# Side-chain substitutions in a minibinder for decaprenyl-diphosphate synthase

Our target was subunit 1 of a flowering-plant decaprenyl-diphosphate synthase, a member of an enzyme family that builds isoprenoid chains. The site was a broad, mostly helical surface, rich in leucine, isoleucine and alanine, with some charged residues among them.

Here is the target sequence: MLAQVASLLHDDVLDDADTRRGIGSLNFVMGNKLAVLAGDFLLSRACVALASLKNTEVVSLLAKVVEHLVTGETMQMTTTSDQRCSMEYYMQKTYYKTASLISNSCKAIAILAGQTAEVAMLAFEYGKNLGLAFQLIDDVLDFTGTSASLGKGSLTDIRHGIVTAPILFAMEEFPQLRAVVDEGFEDPANVDLALEYLGKSRGIQRTKELAVEHANLAAAAIDSLPECDDEEVRKSRKALLDLTHRVITRTK

And here is the 67-residue minibinder we started from: MLTIEEFLEEIFEIFELFKKLFGNDDDTDEQIEILREVIRYLYELARHLDDDDDDDDDDDFDDFFRR

This is the structural model for those sequences.
Amino acid sequence: MLAQVASLLHDDVLDDADTRRGIGSLNFVMGNKLAVLAGDFLLSRACVALASLKNTEVVSLLAKVVEHLVTGETMQMTTTSDQRCSMEYYMQKTYYKTASLISNSCKAIAILAGQTAEVAMLAFEYGKNLGLAFQLIDDVLDFTGTSASLGKGSLTDIRHGIVTAPILFAMEEFPQLRAVVDEGFEDPANVDLALEYLGKSRGIQRTKELAVEHANLAAAAIDSLPECDDEEVRKSRKALLDLTHRVITRTK
Amino acid sequence: MLTIEEFLEEIFEIFELFKKLFGNDDDTDEQIEILREVIRYLYELARHLDDDDDDDDDDDFDDFFRR
């Protein structure tokens, strides 16, 4: 379906000079329609698959993930200056955009497997905390890449004006960084200045420490699961614990 | 930055571990396969919602339409 919509835009013949002067405007309008249609298509496919599970509790959980994804994007699009510089707002947005899918998927598996509500909630807590740890490390890697050196990452977030945990922690130490963030990052000098403040700060290290805290909470959720002598259960429990360590030690 | 494939692999690794943890000997396996498909669509939706602000229009646009 996305390919068919794309083909309609691609196959249009725009030979008229007046049409050519308006091509930018027409393509913008058609591009927005395609984006809406693509989102509707993906949602409809998810809904069809969800309905085939014939499990209303799981349908409700994963429908909530759709709400969270939209909410997280809306938060990012309507962020005020004060909200952009709030760690609490950043963590809530991160949950909606990233961790909610993981947490509710883990809970859904427990429900489908006939587990108790308590066990399903532990699976949810594992996925939530692992997802938050994962994203916090991803935010670090955006600044550092595969090296320990600052500025070697892609810097995708800061170039798009998205303030993430390393910068938020750096602003606690260097309040004057707030003015740089408020001015924006279209000017590369502001990116360089933000990296200079970040390099003087504990922002990267504090972000890693927060990721470790969440990884430990994920591990605690697994440790709270009922004990079982089955070898496959023990191997899987250990692998879930090992994953919490792998997430916070990854370099890419 | 993870590719869509790398992120889905991490989620599906978690899926397999929980599947083994909770048992997997019935119609549950079929339901879990359907759940995988749901997760693929939801992740693609998440990427779609996030990707609207991409400033590299021409490259993405050309790749999209070459299919």

Every structure and binding outcome here came from a prediction model, and none was measured. The binder met the target mainly through its first two helices. A script chose the substitutions, making each mutant from the current lead, the best design up to that point.

## I11L, V38A and E44A

We began with three substitutions together. In helix 1, Ile11 grazed the target's Ile102. In helix 2, Val38 lay against target Ala49 and Leu50, and Glu44 against target Leu42.

This mutant ranked better than the start and became the current lead. Leu11 settled onto Ile102, Ala38 kept Leu50, and Ala44 stayed beside target Leu42. A better-fitting leucine or the removal of a charge near a nonpolar residue could have helped, but their effects were not separated.

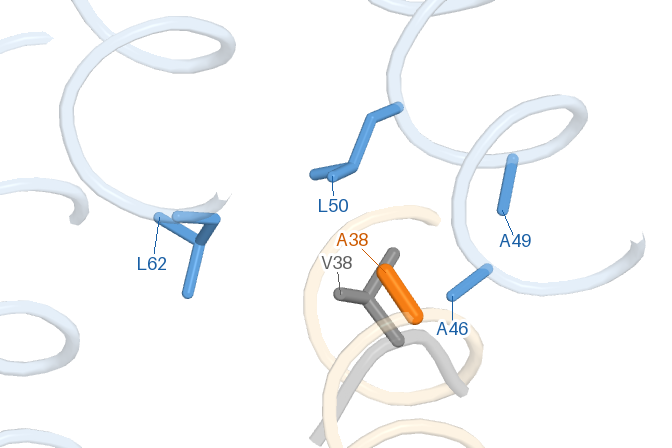
V38A, with the old side chain in gray, the new one in orange, and target Ala46, Ala49, Leu50 and Leu62 in blue. Only one of the repeated predictions is pictured each time, with dashes for its possible hydrogen bonds; the text goes by what most predictions agree on, which may be fewer bonds.

## T28L and F65I

Thr28, in helix 2, touched the target's Ala113, while Phe65, in helix 3, had no lasting partner.

The pair was predicted to boost binding, so we carried both forward. Leu28 covered target Leu112 as well as Ala113, and Ile65 remained unengaged. Leucine plausibly suited this nonpolar patch better than threonine, although neither substitution was tested alone.

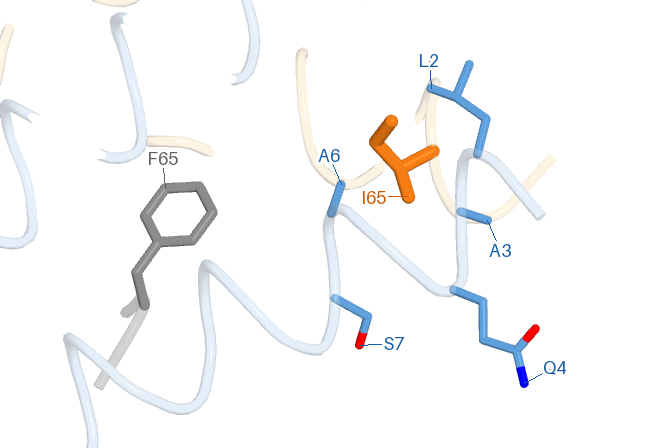
F65I near target Leu2, Ala3, Gln4, Ala6 and Ser7, with the old binder overlaid on the new pose.

## I39F and A46L

Next, two helix 2 side chains grew. Ile39 had rested on target Leu62 and Leu101, and the binder's Ala46 on target Leu69.

The mutant ranked lower and was set aside. Phe39 additionally reached target Ser105 and Leu46 kept Leu69, but the binder moved, and its Leu42 lost Leu101. Extra bulk at one or both positions may have crowded the helix.

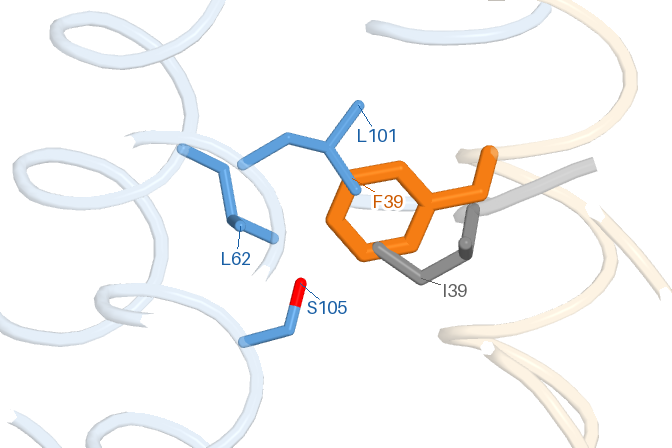
I39F beside target Leu62, Leu101 and Ser105.

## M1I and Q31N

At the binder's amino terminus, Met1 made a backbone hydrogen bond to target Asp138 and touched Leu141. Gln31, in helix 2, lay against target Leu53 and Leu112.

The ranking was essentially unchanged, and the current lead stayed. Ile1 only brushed the target, whereas Asn31 kept both leucines. The terminal hydrogen bond apparently mattered little.

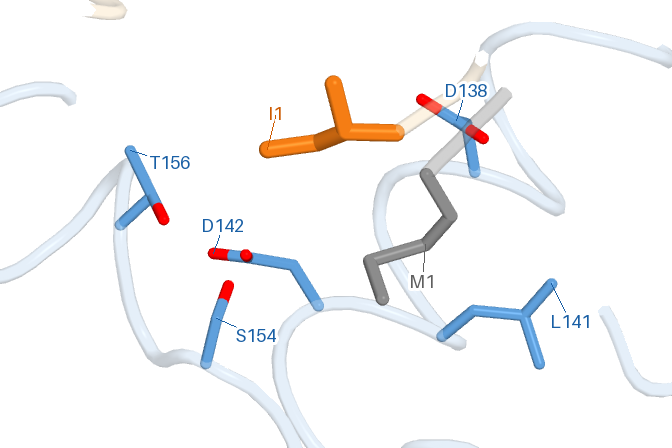
M1I near target Asp138, Leu141, Asp142, Ser154 and Thr156.

## L11R, F18N and E37Q

Leu11 touched target Ile102, and Glu37, in helix 2, touched Ala49. Phe18, in helix 1, filled a pocket formed by target Cys106, Ile109, Ala123, Tyr126, Ile222 and Leu240.

This mutant ranked about level with the current lead and was not adopted. The binder shifted: Asn18 retained only Cys106 and Ile109, Arg11 approached the like-charged target Lys252, and Gln37 came away. The binder's Ile4 picked up target Ile102 and Phe134, but the contacts did not really explain why so much disruption was tolerated.

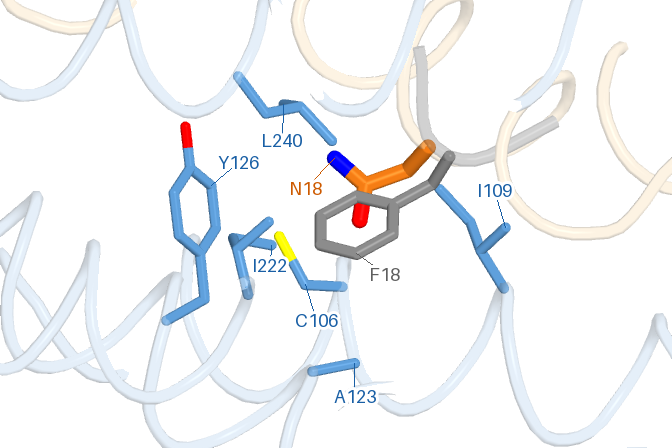
F18N among target Cys106, Ile109, Ala123, Tyr126, Ile222 and Leu240.

## F18M, F22H and I34T

Phe18 was replaced again, now along with Phe22 and Ile34. Phe22, further along helix 1, lay against target Ala110, Ala113, Gln115 and Val119, while Ile34, in helix 2, covered Ala49 and Leu53.

Together these were predicted to diminish binding, and we dropped them. The binder slid, taking Met18 toward Phe22's former partners and leaving His22 on target Gly114. Thr34 kept its neighbors. Losing both phenylalanines may have loosened helix 1, though no single substitution could be blamed.

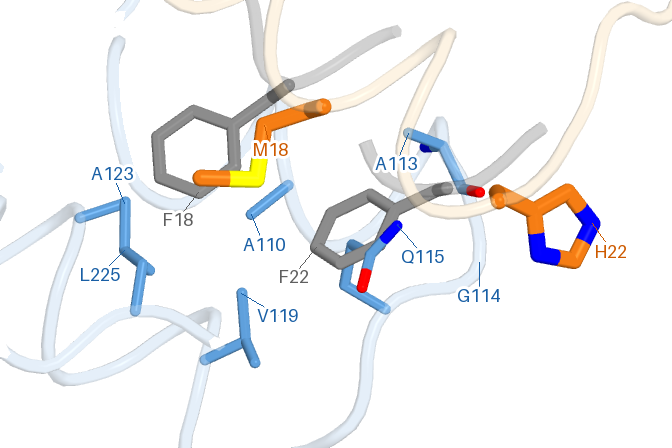
F18M and F22H near target Ala110, Ala113, Gly114, Gln115, Val119, Ala123 and Leu225, with the old binder overlaid on the new pose.

## E13D, L42V and D62E

Glu13, in helix 1, formed a salt bridge with target Arg246. The binder's Leu42, in helix 2, touched target Ala46 and Leu101, and Asp62, in helix 3, had no regular contact.

The mutant ranked neither higher nor lower, leaving the current lead in place. The shorter Asp13 lost the bridge, Val42 met target Val66 instead, and Glu62 stayed free. That suggested the salt bridge was dispensable, at least in this combination.

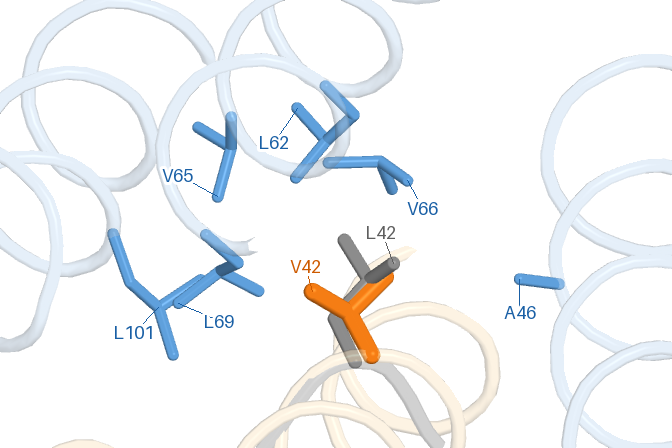
L42V with target Ala46, Leu62, Val65, Val66, Leu69 and Leu101.

## I14L

Ile14, in helix 1, sat against target Leu130 and Leu243. Leucine has the same atoms but branches one carbon further from the backbone.

This lone substitution ranked far worse and was discarded. The binder repositioned, putting Leu14 against target Cys106, Tyr126 and Leu240, in the pocket Phe18 had occupied. The binder's Phe15 lost target Ser105 and Ile109. With hydrophobicity almost unchanged, isoleucine's shape was probably what had kept the helix aligned.

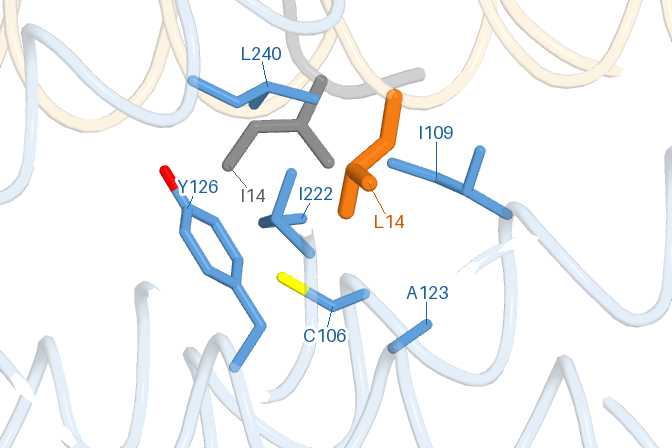
I14L with target Cys106, Ile109, Ala123, Tyr126, Ile222 and Leu240, the old binder overlaid on the new pose.

## K20R, L21F and L42F

In helix 1, Lys20 skimmed target Val233 and Ser236, and Leu21 nestled against Leu225, Val233 and Arg237. The binder's Leu42 still touched target Ala46 and Leu101.

The mutant ranked much lower, so none of these survived. Arg20 remained peripheral, Phe21 added target Ser236, and Phe42 traded Leu101 for Leu50, Leu62 and Val66. Meanwhile, the binder's Phe18, Leu35 and Tyr43 lost target Ile109, Ala108 and Leu101, respectively. One or both new rings may have gained contacts at the expense of the surrounding fit.

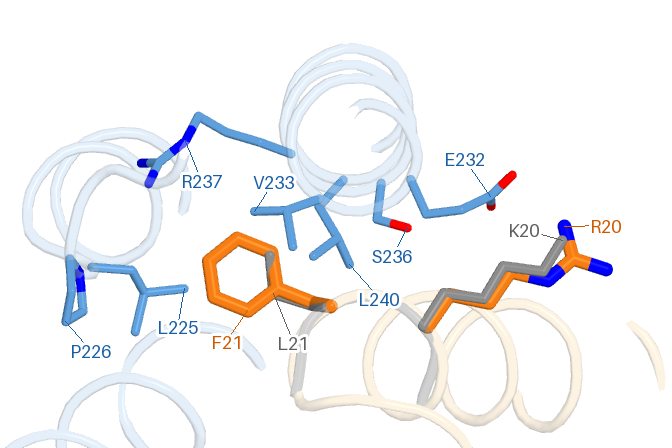
L21F and K20R near target Leu225, Pro226, Glu232, Val233, Ser236, Arg237 and Leu240.

## L35I and R66I

Leu35, in helix 2, leaned on target Ala108 and Ile109. Arg66, in helix 3, made no sustained contact.

This pair ranked worse and was not kept. Ile35 met target Leu53 and Leu112 instead, the binder moved, and its Phe18 lost Ile109. Ile66 found no partner. Branching close to the backbone may have fitted poorly at position 35, although an indirect effect of R66I remained possible.

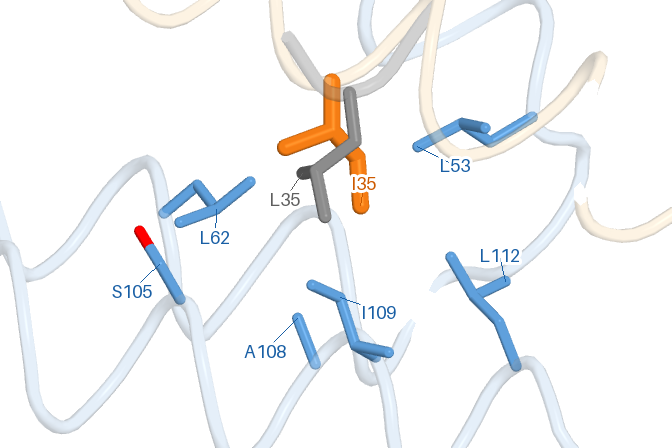
L35I among target Leu53, Leu62, Ser105, Ala108, Ile109 and Leu112.

## I39V

We returned to Ile39, which touched target Leu62 and Leu101, this time removing just a methyl group.

The mutant ranked higher and took over as the current lead. Val39 kept Leu101, the binder's Leu42 picked up Leu62, and Phe22 gained target Ile109. A smaller side chain seemingly let its neighbors settle, consistent with the lower ranking of the mutant containing Phe39.

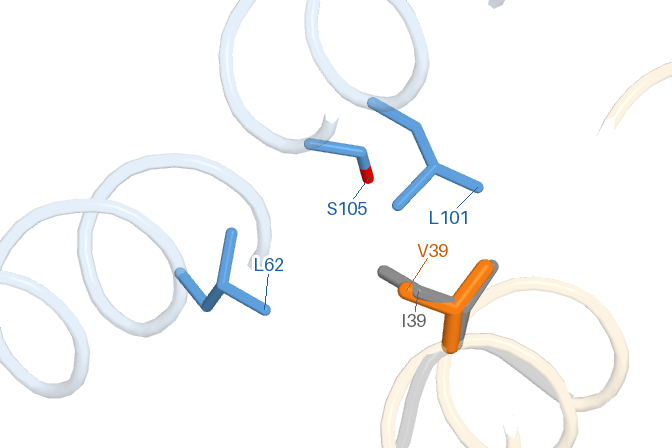
I39V beside target Leu62, Leu101 and Ser105.

## L17I

Leu17, in helix 1, lay across target Ser236, Ala239 and Leu240.

Isoleucine made no appreciable difference to predicted binding, and we kept leucine. Ile17 held the same partners, although the binder's Phe18 lost target Ile222. This spot appeared less sensitive to branching than position 14.

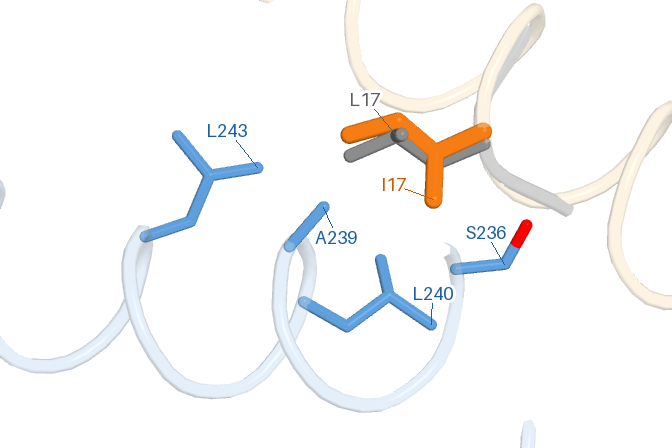
L17I with target Ser236, Ala239, Leu240 and Leu243.

## F18Y and L28Q

Here Phe18, in its pocket by target Cys106 and Tyr126, acquired a hydroxyl group. Leu28, which covered target Leu112 and Ala113, became a polar glutamine.

The combination was predicted to diminish binding sharply and was rejected. The binder shifted, with Tyr18 outside the pocket against target Val233 and Ser236, and Gln28 only grazing Leu112. The pocket may have lacked room for the hydroxyl, or Leu28's packing may have been missed. Polarity alone was an incomplete explanation, since the Asn18 mutant had held its rank.

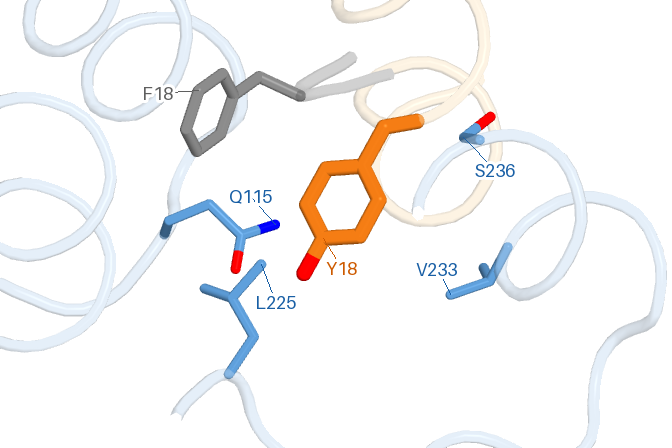
F18Y near target Gln115, Leu225, Val233 and Ser236, with the old binder overlaid on the new pose.

## D52V

Asp52, at the end of helix 2, only brushed the target's Ala35.

The mutant ranked much the same, so the current lead stood. Val52 made the same faint contact, probably too peripheral for a nonpolar side chain to help.

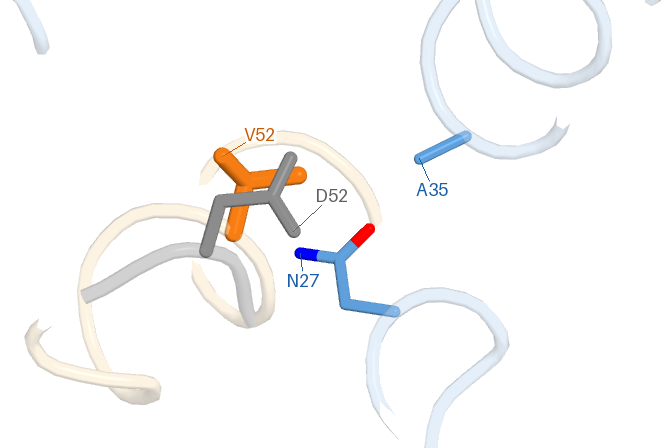
D52V near target Asn27 and Ala35.

## R67Q

Arg67, the binder's carboxy-terminal residue, had no consistent target partner.

Predicted binding held steady, and the substitution was not retained. Gln67 also stayed clear of the target, which likely explained why the charge mattered so little.

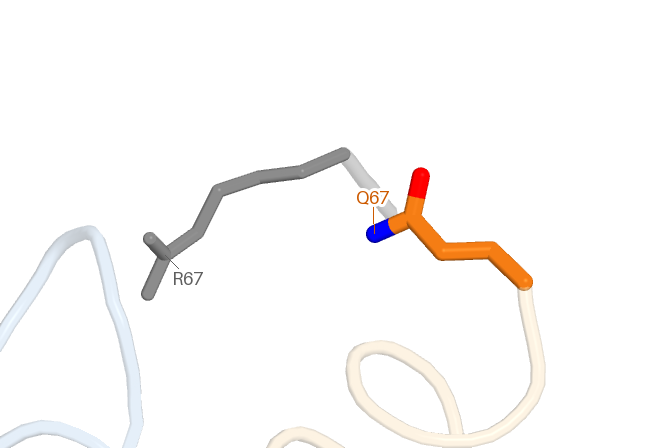
R67Q with the old binder overlaid on the new pose and no target residue close enough to draw.

## The resulting design and its interface

The best design overall was the I39V mutant, which also carried I11L, T28L, V38A, E44A and F65I. It ranked far better than the start, and its interface was predicted with confidence.

Its sequence was: MLTIEEFLEELFEIFELFKKLFGNDDDLDEQIEILREAVRYLYALARHLDDDDDDDDDDDFDDFIRR

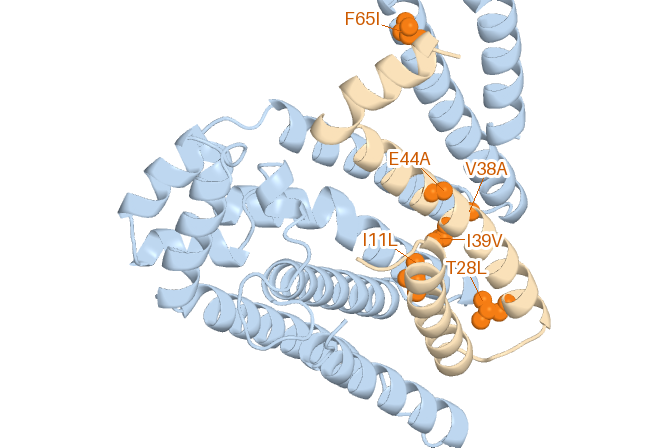
The final complex, with the target pale blue, the binder pale orange, and side chains that differ from the start as orange spheres.

So what did this target want? The predictions favored closely fitted nonpolar side chains along two binder helices. On helix 1, that meant isoleucine at 14 against target Leu243, either leucine or isoleucine at 17, and leucine at 21. The best design also kept Phe18 in the Cys106 and Tyr126 pocket and Phe22 by Ala110 and Val119, although the Asn18 mutant left it uncertain how necessary the first ring was.

On helix 2, the predictions favored leucines at 28 and 35, facing the target stretch from Ala108 to Ala113, and a compact valine at 39 against Leu101. Small alanines at 38, 44 and 46 suited the best design too. Of these helix 2 preferences, only valine at 39 was tested alone.

The predictions argued against leucine at 14 and, less directly, against tyrosine at 18, isoleucine at 35, polar residues at 22 or 28, and added bulk at 21, 39, 42 or 46. Substitutions at the termini and loss of the salt bridge to target Arg246 seemed to matter little. Across these mutants, fit appeared to count for more than side-chain size.